The starting design was an 80-residue helical minibinder directed against a DUF309 domain-containing protein from Sorangium. The target sequence used may be a single domain of that protein.

Target: MRSPDPELDAIVQSGLEAYSAGLFFEAHERWEVGWREERHPARKAFLQGLILVAAAMHKLTRMKSPSGAVRLLRKAHARLEGVPEGMGGLKVGLLSDDVLRAASAIERRAREGETERDASVLPRMELAGEGASSAPGGARPGA

Starting design: DLAAVLARDEDDFDRSDDAGFVIHDYLARRAAQGDPDYRRLLRRFIALNRDIDEEGGDDPELRRRMRRFLRRLRRLVRAQ

Structure prediction before any mutation:
């Protein structure tokens, strides 16, 4: 299933590229471009959620502030509540759940010192239909 | 956008979550260029931001220190 706004999808994927590379400031900047011009309330809230996730990860990894990161992740979750599934081409429900998982994991690590697991606290952003839509009509010839 | 961030009224520190993000990136880039003033400012900003995050943003002394820091940064940026 494709988003009815391919420009939104492109903006989301542009920032996701940077986010996946750990370039959280860059991801924030790329998503903010769309957020500034967005007028649809649900799409604006969705982009703000993404922006807050990037800001949280920057606070955690570059500014060494676990409590600041957790606060931003909770704000991101609040922004993602009520956002329609598939917005921006993402599995929004999975993202929203993973944001909460990340916040809890960061809190535990800050309180207890971490276990031997270096499992990423990075909230996962998965494309809806990633396996099915990554090759548009691959089994359907351009005819 | 650093210019827009530095023009904001600092009284709303929580509203400045994105501001801290932009300020840190600027300071880190300038520090990486070898400017010792920006290396010191970067260390101060990280420490001050962490203290504010831990206290929840309501400590008047921490707010005053952030206002002073931002005024100093604004002057350095204008001198560029």
């Amino acid at each position: 299933m494709r988003s009815p706004d391919p420009e939104l999808d492109a903006i989301v994927q542009s920032g996701l590229e940077a986010y996946s590379a750990g370039l959280f400031f860059e991801a924030h900047e790329r998503w903010e471009v769309g957020w500034r011009e967005e007028r649809h309330p649900a799409r604006k809230a969705f982009l703000q959620g993404l922006i807050l996730v990037a800001a949280a990860m920057h606070k955690l990894t570059r500014m060494k502030s676990p409590s600041g990161a957790v606060r931003l992740l909770r704000k991101a979750h609040a922004r993602l509540e009520g956002v329609p599934e598939g917005m921006g081409g993402l599995k929004v429900g999975l993202l929203s759940d993973d944001v909460l998982r990340a916040a809890s994991a960061i809190e535990r690590r800050a309180r207890e010192g971490e276990t031997e697991r270096d499992a990423s606290v990075l909230p996962r952003m998965e494309l809806a239909g990633e396996g099915a839509s990554s090759a548009p009509g691959g089994a359907r010839p351009g005819a | 956008d650093l210019a827009a961030v530095l023009a904001r009224d600092e009284d709303d520190f929580d509203r400045s979550d994105d501001a801290g993000f932009v300020i840190h990136d600027y300071l880190a880039r300038r520090a990486a260029q070898g400017d010792p003033d920006y290396r010191r400012l970067l260390r101060r900003f990280i420490a001050l931001n962490r203290d504010i995050d831990e206290e929840g943003g309501d400590d008047p002394e921490l707010r005053r220190r952030m206002r002073r820091f931002l005024r100093r940064l604004r002057r350095l940026v204008r001198a560029q």

The effect of each edit on binding was judged by computation, and every structure was modelled rather than measured.

The binder met a mostly helical face of the target with its third and fourth helices and a loop. From helix 3, Phe21 lay among the target's Phe25, His28, Ala55 and His58, while Asp25 also touched target Phe25. Binder His24 hydrogen-bonded to target His58 and the backbone of target Arg62. From helix 4, Phe45 and Asn49 rested against target Met63, and Asp53 formed salt bridges with target Lys59 and Arg71. In the loop, Asp17 paired with target Lys75, and Asp18 sat near the like-charged target Glu32.

Each round tested an edit on the best design so far, called the reference.

## Round 1: H24E

Swapped into the reference, H24E severely impaired predicted binding. In helix 3, His24 had hydrogen-bonded to target His58 and the Arg62 backbone while lying against target Arg62 and Met63. The variant could not be placed reliably, so its contacts are unknown. Glutamate lacks the flat ring and, when charged, cannot donate a hydrogen bond, which may explain the loss.

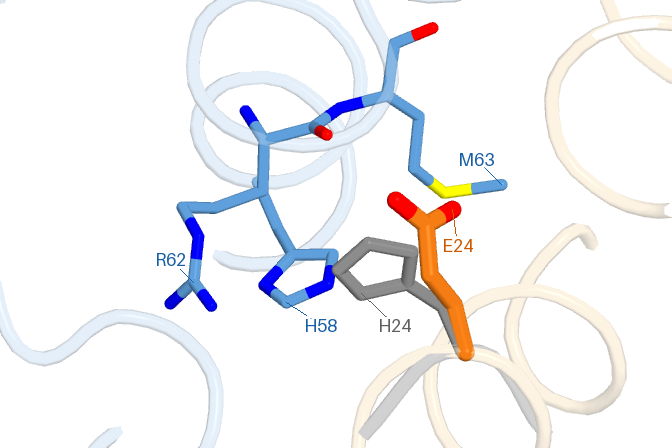
H24E, laid onto the earlier design's pose, near target His58, Arg62 and Met63, with the old side chain gray, the new one orange and target residues blue. Each close-up shows one of several predicted models, with close polar atoms joined by dashes; some don't hold up in repeat predictions, and the text doesn't count them.

## Round 2: F21Y

Once F21Y was introduced, the modelled interaction weakened. Binder Phe21 had nestled among the target's Phe25, His28, Ala55 and His58, whereas the tyrosine variant gave no dependable binding geometry. Tyrosine adds only a hydroxyl, but that group needs both room and a hydrogen-bonding partner. This pocket may have offered neither.

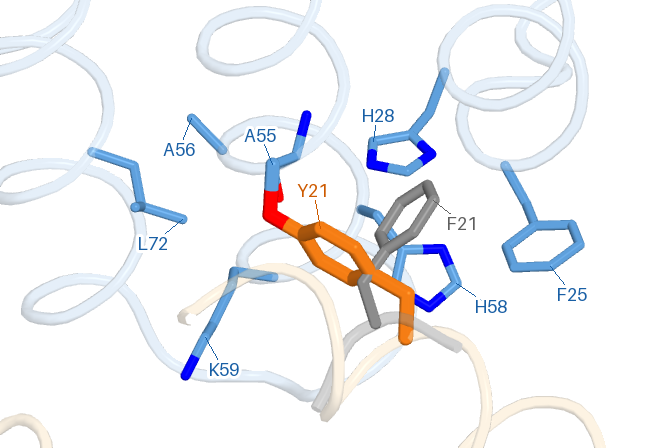
F21Y among the target residues around it, including Phe25, His28, Ala55 and His58.

## Round 3: D53I

D53I made predicted binding much weaker. From helix 4, Asp53 had formed salt bridges with target Lys59 and Arg71, hydrogen-bonded to target Ser65 and lain against target Gly68. The variant's position on the target was uncertain. Isoleucine's side chain can make neither salt bridges nor hydrogen bonds, so it probably left this positively charged patch without a partner.

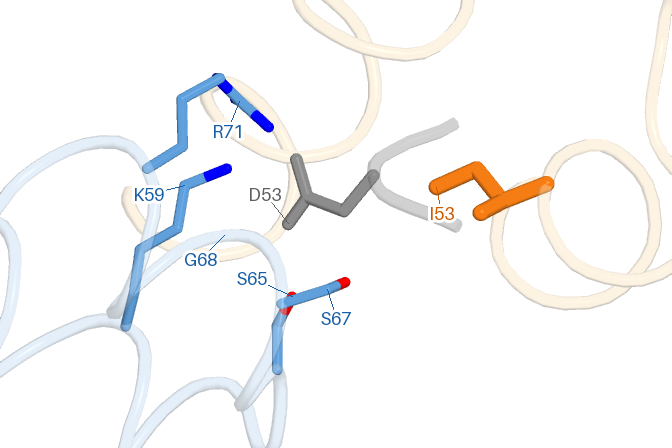
D53I, laid onto the earlier design's pose, with target Lys59, Ser65, Gly68 and Arg71.

## Round 4: V22Y

Following V22Y, the complex was predicted to be more stable. Val22, in helix 3, had only grazed target Phe25. Tyrosine reached further, laying its ring against the target's Phe25, His28 and Glu29 and hydrogen-bonding to its Glu29 and Glu32. The site appeared to suit both parts of the side chain, with aromatic surface for the ring and carboxylates for the hydroxyl. This design became the reference.

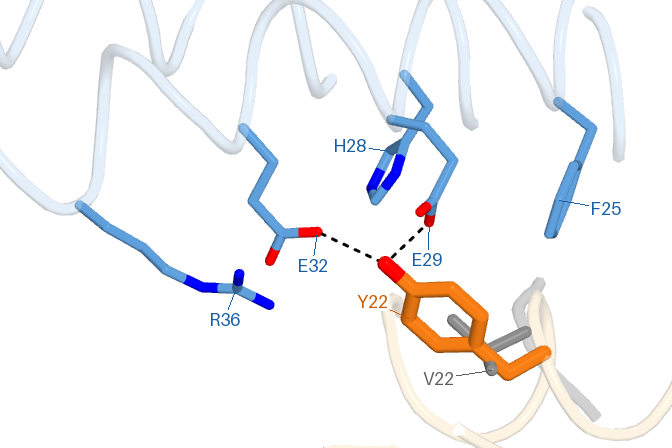
V22Y beside target Phe25, His28, Glu29 and Glu32.

## Round 5: H24N

The H24N change hurt computed binding. Asparagine kept the binder's hydrogen bond to target His58 and its contact with target Met63, but lost both the backbone hydrogen bond and the packing at target Arg62. Its amide can mimic part of histidine's hydrogen bonding, yet it was apparently too small to serve both sides of the site.

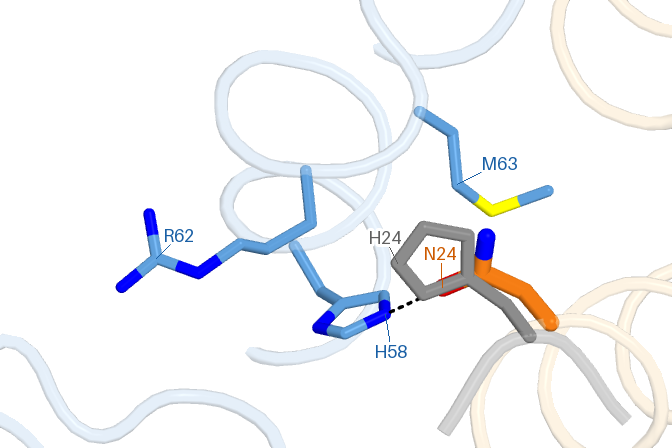
H24N with target His58, Arg62 and Met63.

## Round 6: D53E

The binder with D53E was expected to bind far less avidly than the reference. Glutamate preserved the salt bridges to target Lys59 and Arg71 and the contact with target Gly68, but the hydrogen bond to target Ser65 disappeared. Charge alone was therefore not enough. The extra methylene probably displaced the carboxylate from the spot where aspartate could engage the serine as well as the basic residues.

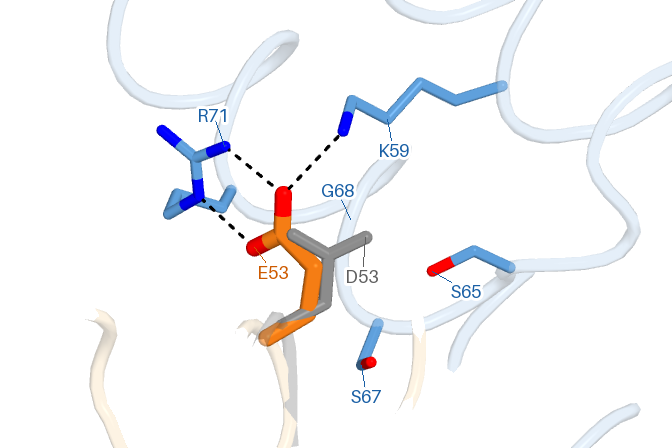
D53E with target Lys59, Ser65, Gly68 and Arg71.

## Round 7: D25N

Introduced into the reference, D25N left predicted binding essentially unaltered. In helix 3, asparagine leaned on target Phe25 just as aspartate had. The two are nearly the same shape, which suggested that the negative charge mattered little here. The reference kept Asp25.

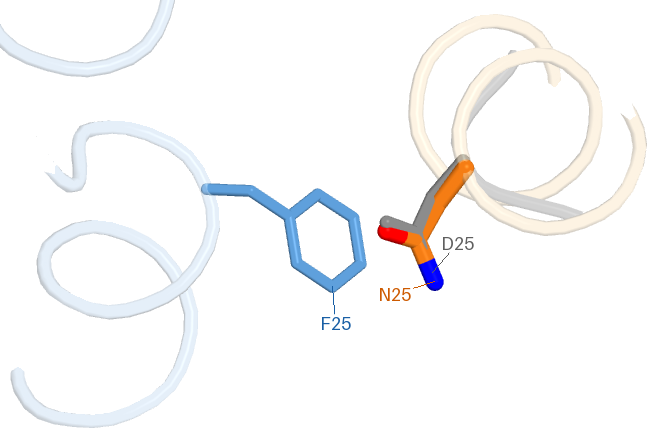
D25N next to target Phe25.

## Round 8: N49D

With N49D in place, the predicted interaction weakened. In helix 4, Asn49 had hydrogen-bonded to target Lys59 and touched target Met63. Aspartate kept the methionine contact and turned the hydrogen bond into a salt bridge, so the contacts alone did not explain the decline. Possibly a charge was costly to bury beside methionine, or was repelled by binder Asp53, which already paired with that lysine.

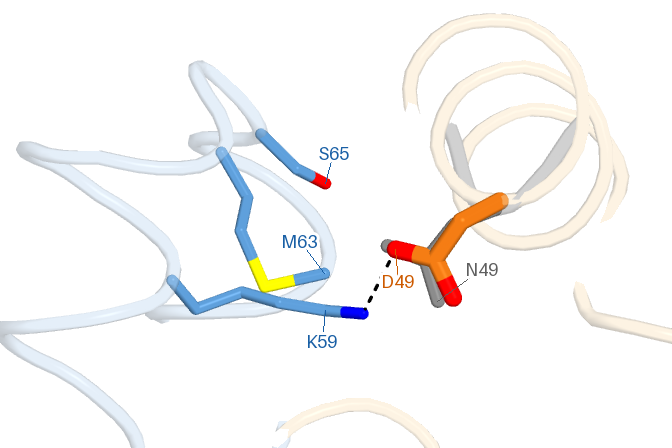
N49D with target Lys59, Met63 and Ser65.

## Round 9: E54P

E54P made modelled binding much weaker. Binder Glu54, in helix 4, had hydrogen-bonded to target Ser67, and no trustworthy complex emerged with proline. Besides removing that bond, proline lacks the backbone NH used in helical hydrogen bonding and may have distorted the helix right beside binder Asp53. The round could not separate these effects.

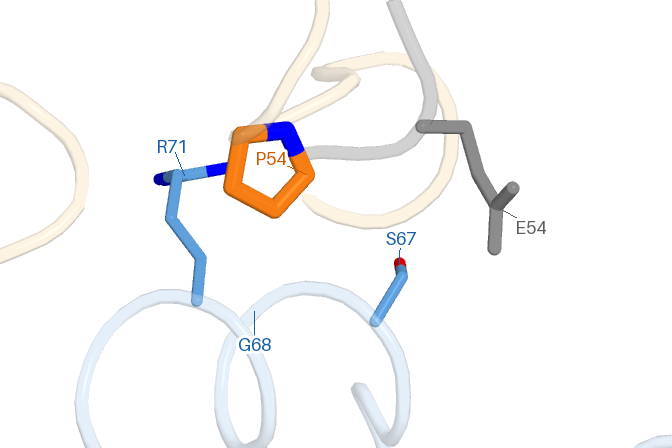
E54P, laid onto the earlier design's pose, near target Ser67, Gly68 and Arg71.

## Round 10: R8L

After R8L, the modelled complex was more stable. Position 8 lay in a binder loop, and neither arginine nor leucine made lasting contact with the target, so the interface offered no explanation. An indirect effect on the binder's own conformation was possible but not shown. The edit joined V22Y in the reference.

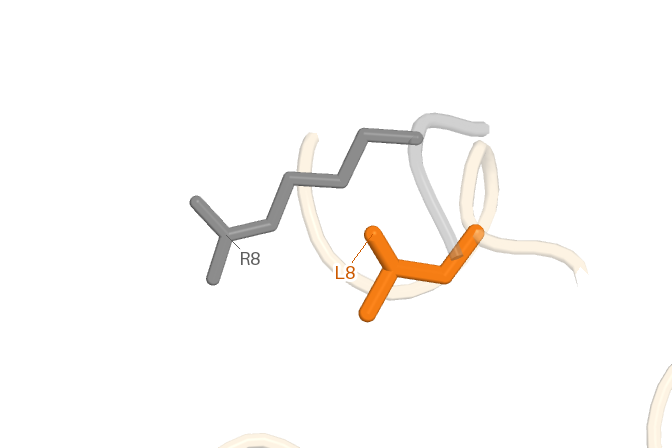
R8L, with the old binder laid onto the new pose and no target residue close enough to draw.

## Round 11: H24N

Tried on the updated reference, H24N again hurt predicted binding. As before, asparagine held on to target His58 and Met63 but let go of target Arg62. Binder Ile46 gained a contact with target Met63, which did not make up the difference. The repeat strengthened the inference that reaching Arg62 was part of histidine's value.

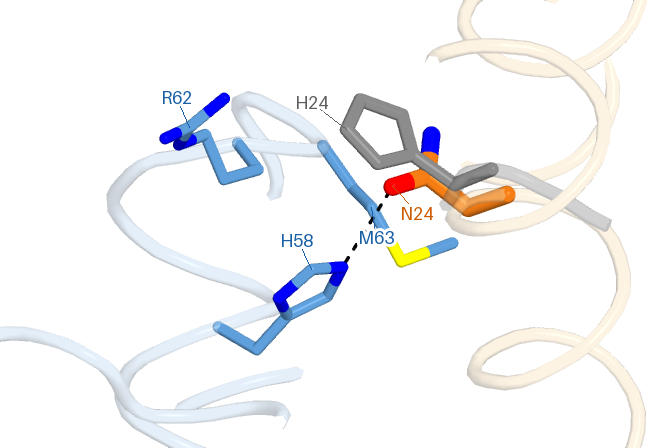
H24N in the updated reference, with target His58, Arg62 and Met63.

## Round 12: H24R

The binder with H24R was predicted to bind far less avidly than the reference. Histidine's ties to target His58, Arg62 and Met63 gave way to a model with no reliable placement. Arginine can donate hydrogen bonds, but it is long and would bring positive charge close to target Arg62. Taken with glutamate and asparagine, it suggested that the site favored histidine's particular size and polar ring.

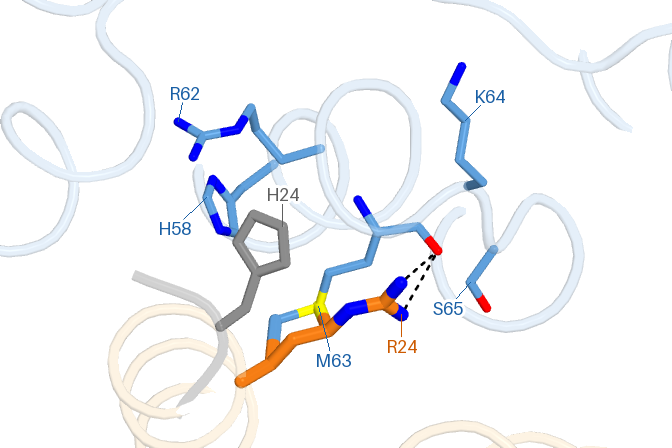
H24R with nearby target residues, including His58, Arg62 and Met63.

## Round 13: F21L

Swapped into the reference, F21L greatly boosted predicted binding. Leucine kept phenylalanine's contacts with the target's Phe25, His28, Ala55 and His58 and added its Lys59. Elsewhere, binder Asp17 gained packing against target Lys75 and binder Arg50 met target Lys64, while binder Phe45 left target Met63.

The smaller, branched side chain may have let the binder seat itself better. That reading also fitted round 2, where the larger, more polar tyrosine fared worse than phenylalanine. Leu21 was carried forward alongside Leu8 and Tyr22.

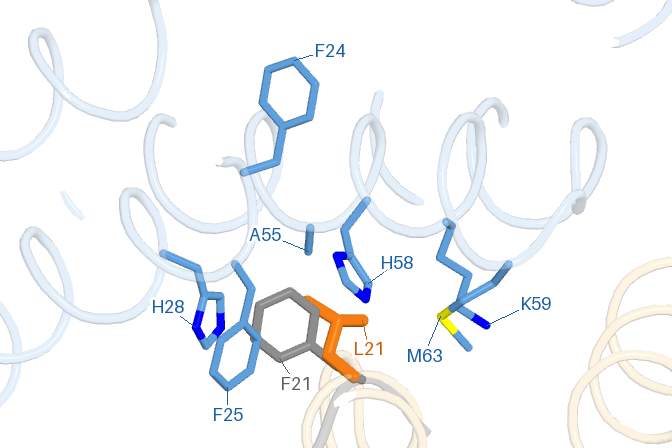
F21L among target residues including Phe25, His28, Ala55, His58 and Lys59.

## Round 14: D25G

Once D25G was introduced, the computed interaction weakened. Without a side chain, binder position 25 lost its contact with target Phe25. Binder Leu21 also slipped away from target Lys59, although binder Phe45 returned to target Met63. The lost packing, glycine's tendency to destabilize helices, or both could have been responsible.

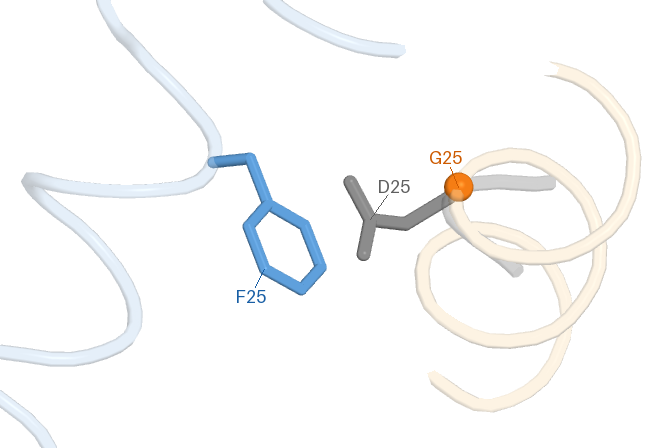
D25G next to target Phe25.

## Round 15: D25N

D25N made no appreciable difference to predicted binding. Asparagine again preserved the contact with target Phe25, and binder Arg50 parted from target Lys64 at no evident cost. Set beside glycine, this suggested that position 25 benefited from a side chain but did not need a charge. The reference was unchanged.

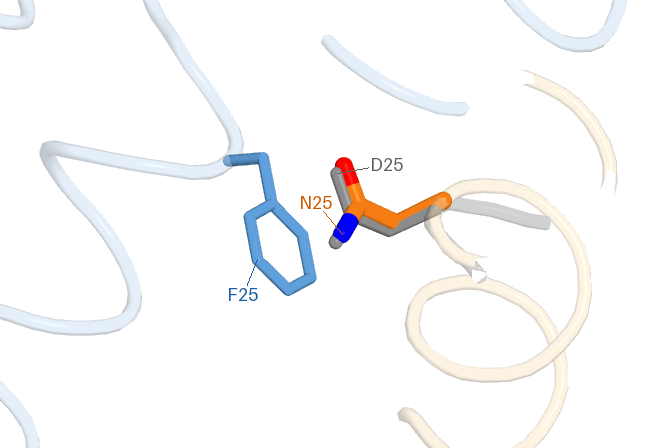
D25N in the updated reference, next to target Phe25.

## Round 16: D18S

Following D18S, the complex was predicted to be about equally stable. In the reference, the loop residue Asp18 touched and hydrogen-bonded to target His28 while sitting near target Glu32. Serine kept the hydrogen bond and removed the like-charge pairing, but gave up the packing. These effects may have cancelled, or each may have been small. Asp18 stayed.

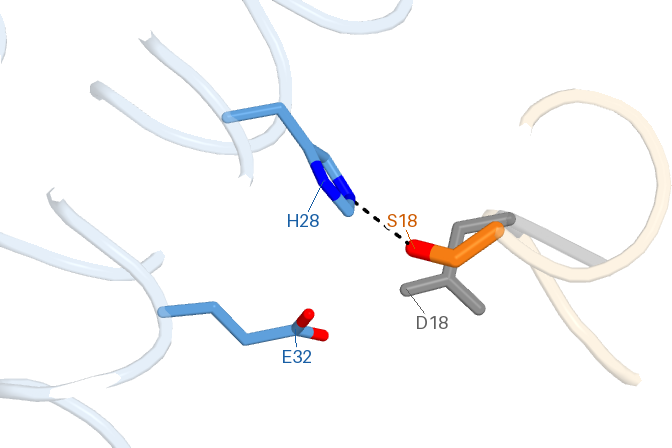
D18S with target His28 and Glu32.

## Round 17: I52L

The I52L change was roughly neutral for predicted binding. Neither residue at this helix 4 position held a contact with the target, and the two are similar in size and hydrophobicity. Binder Phe45 regained its contact with target Met63 without a noticeable benefit. The edit was not kept.

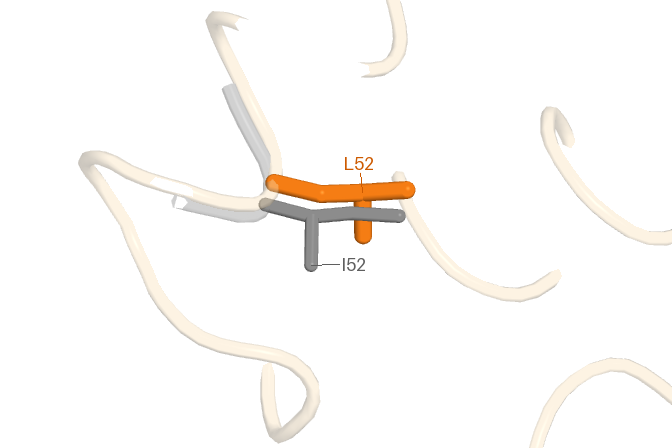
I52L, with no target residue close enough to draw.

## The resulting design and what the target wants

The best design was the one from round 13, carrying R8L, F21L and V22Y. Its interface was modelled with confidence, and its predicted binding was far better than that of the starting design.

Final design: DLAAVLALDEDDFDRSDDAGLYIHDYLARRAAQGDPDYRRLLRRFIALNRDIDEEGGDDPELRRRMRRFLRRLRRLVRAQ

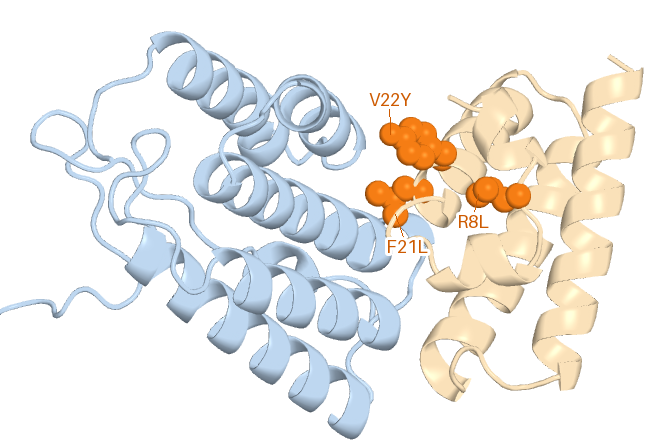
The whole final complex, with the target pale blue, the binder pale orange and the side chains that differ from the start as orange spheres.

On helix 3, the predictions favored a medium-sized aliphatic residue at binder position 21, where leucine fitted among the target's Phe25, His28, Ala55, His58 and Lys59. They favored tyrosine at 22, able to cover target Phe25 and His28 while hydrogen-bonding to target Glu29 and Glu32. At 24 they preferred histidine, spanning target His58 and Arg62, and at 25 they accepted either aspartate or asparagine against target Phe25.

On helix 4, they favored a neutral amide at 49, beside target Lys59 and Met63, and the short carboxylate of aspartate at 53, joining target Lys59, Arg71 and Ser65. Binder Asp17 paired with target Lys75 in both the starting and final models but was never varied. Positions 18 and 52 tolerated the edits tried, and leucine was preferred to arginine at 8 for reasons that remained unclear.

The predictions argued against tyrosine at 21, glutamate, asparagine or arginine at 24, a negative charge at 49, and a longer or nonpolar side chain at 53. They also disfavored glycine at 25 and proline at 54, both within the binding helices. Although this face of the target carried many charges, the models favored side chains of the right length and shape over charge pairing alone.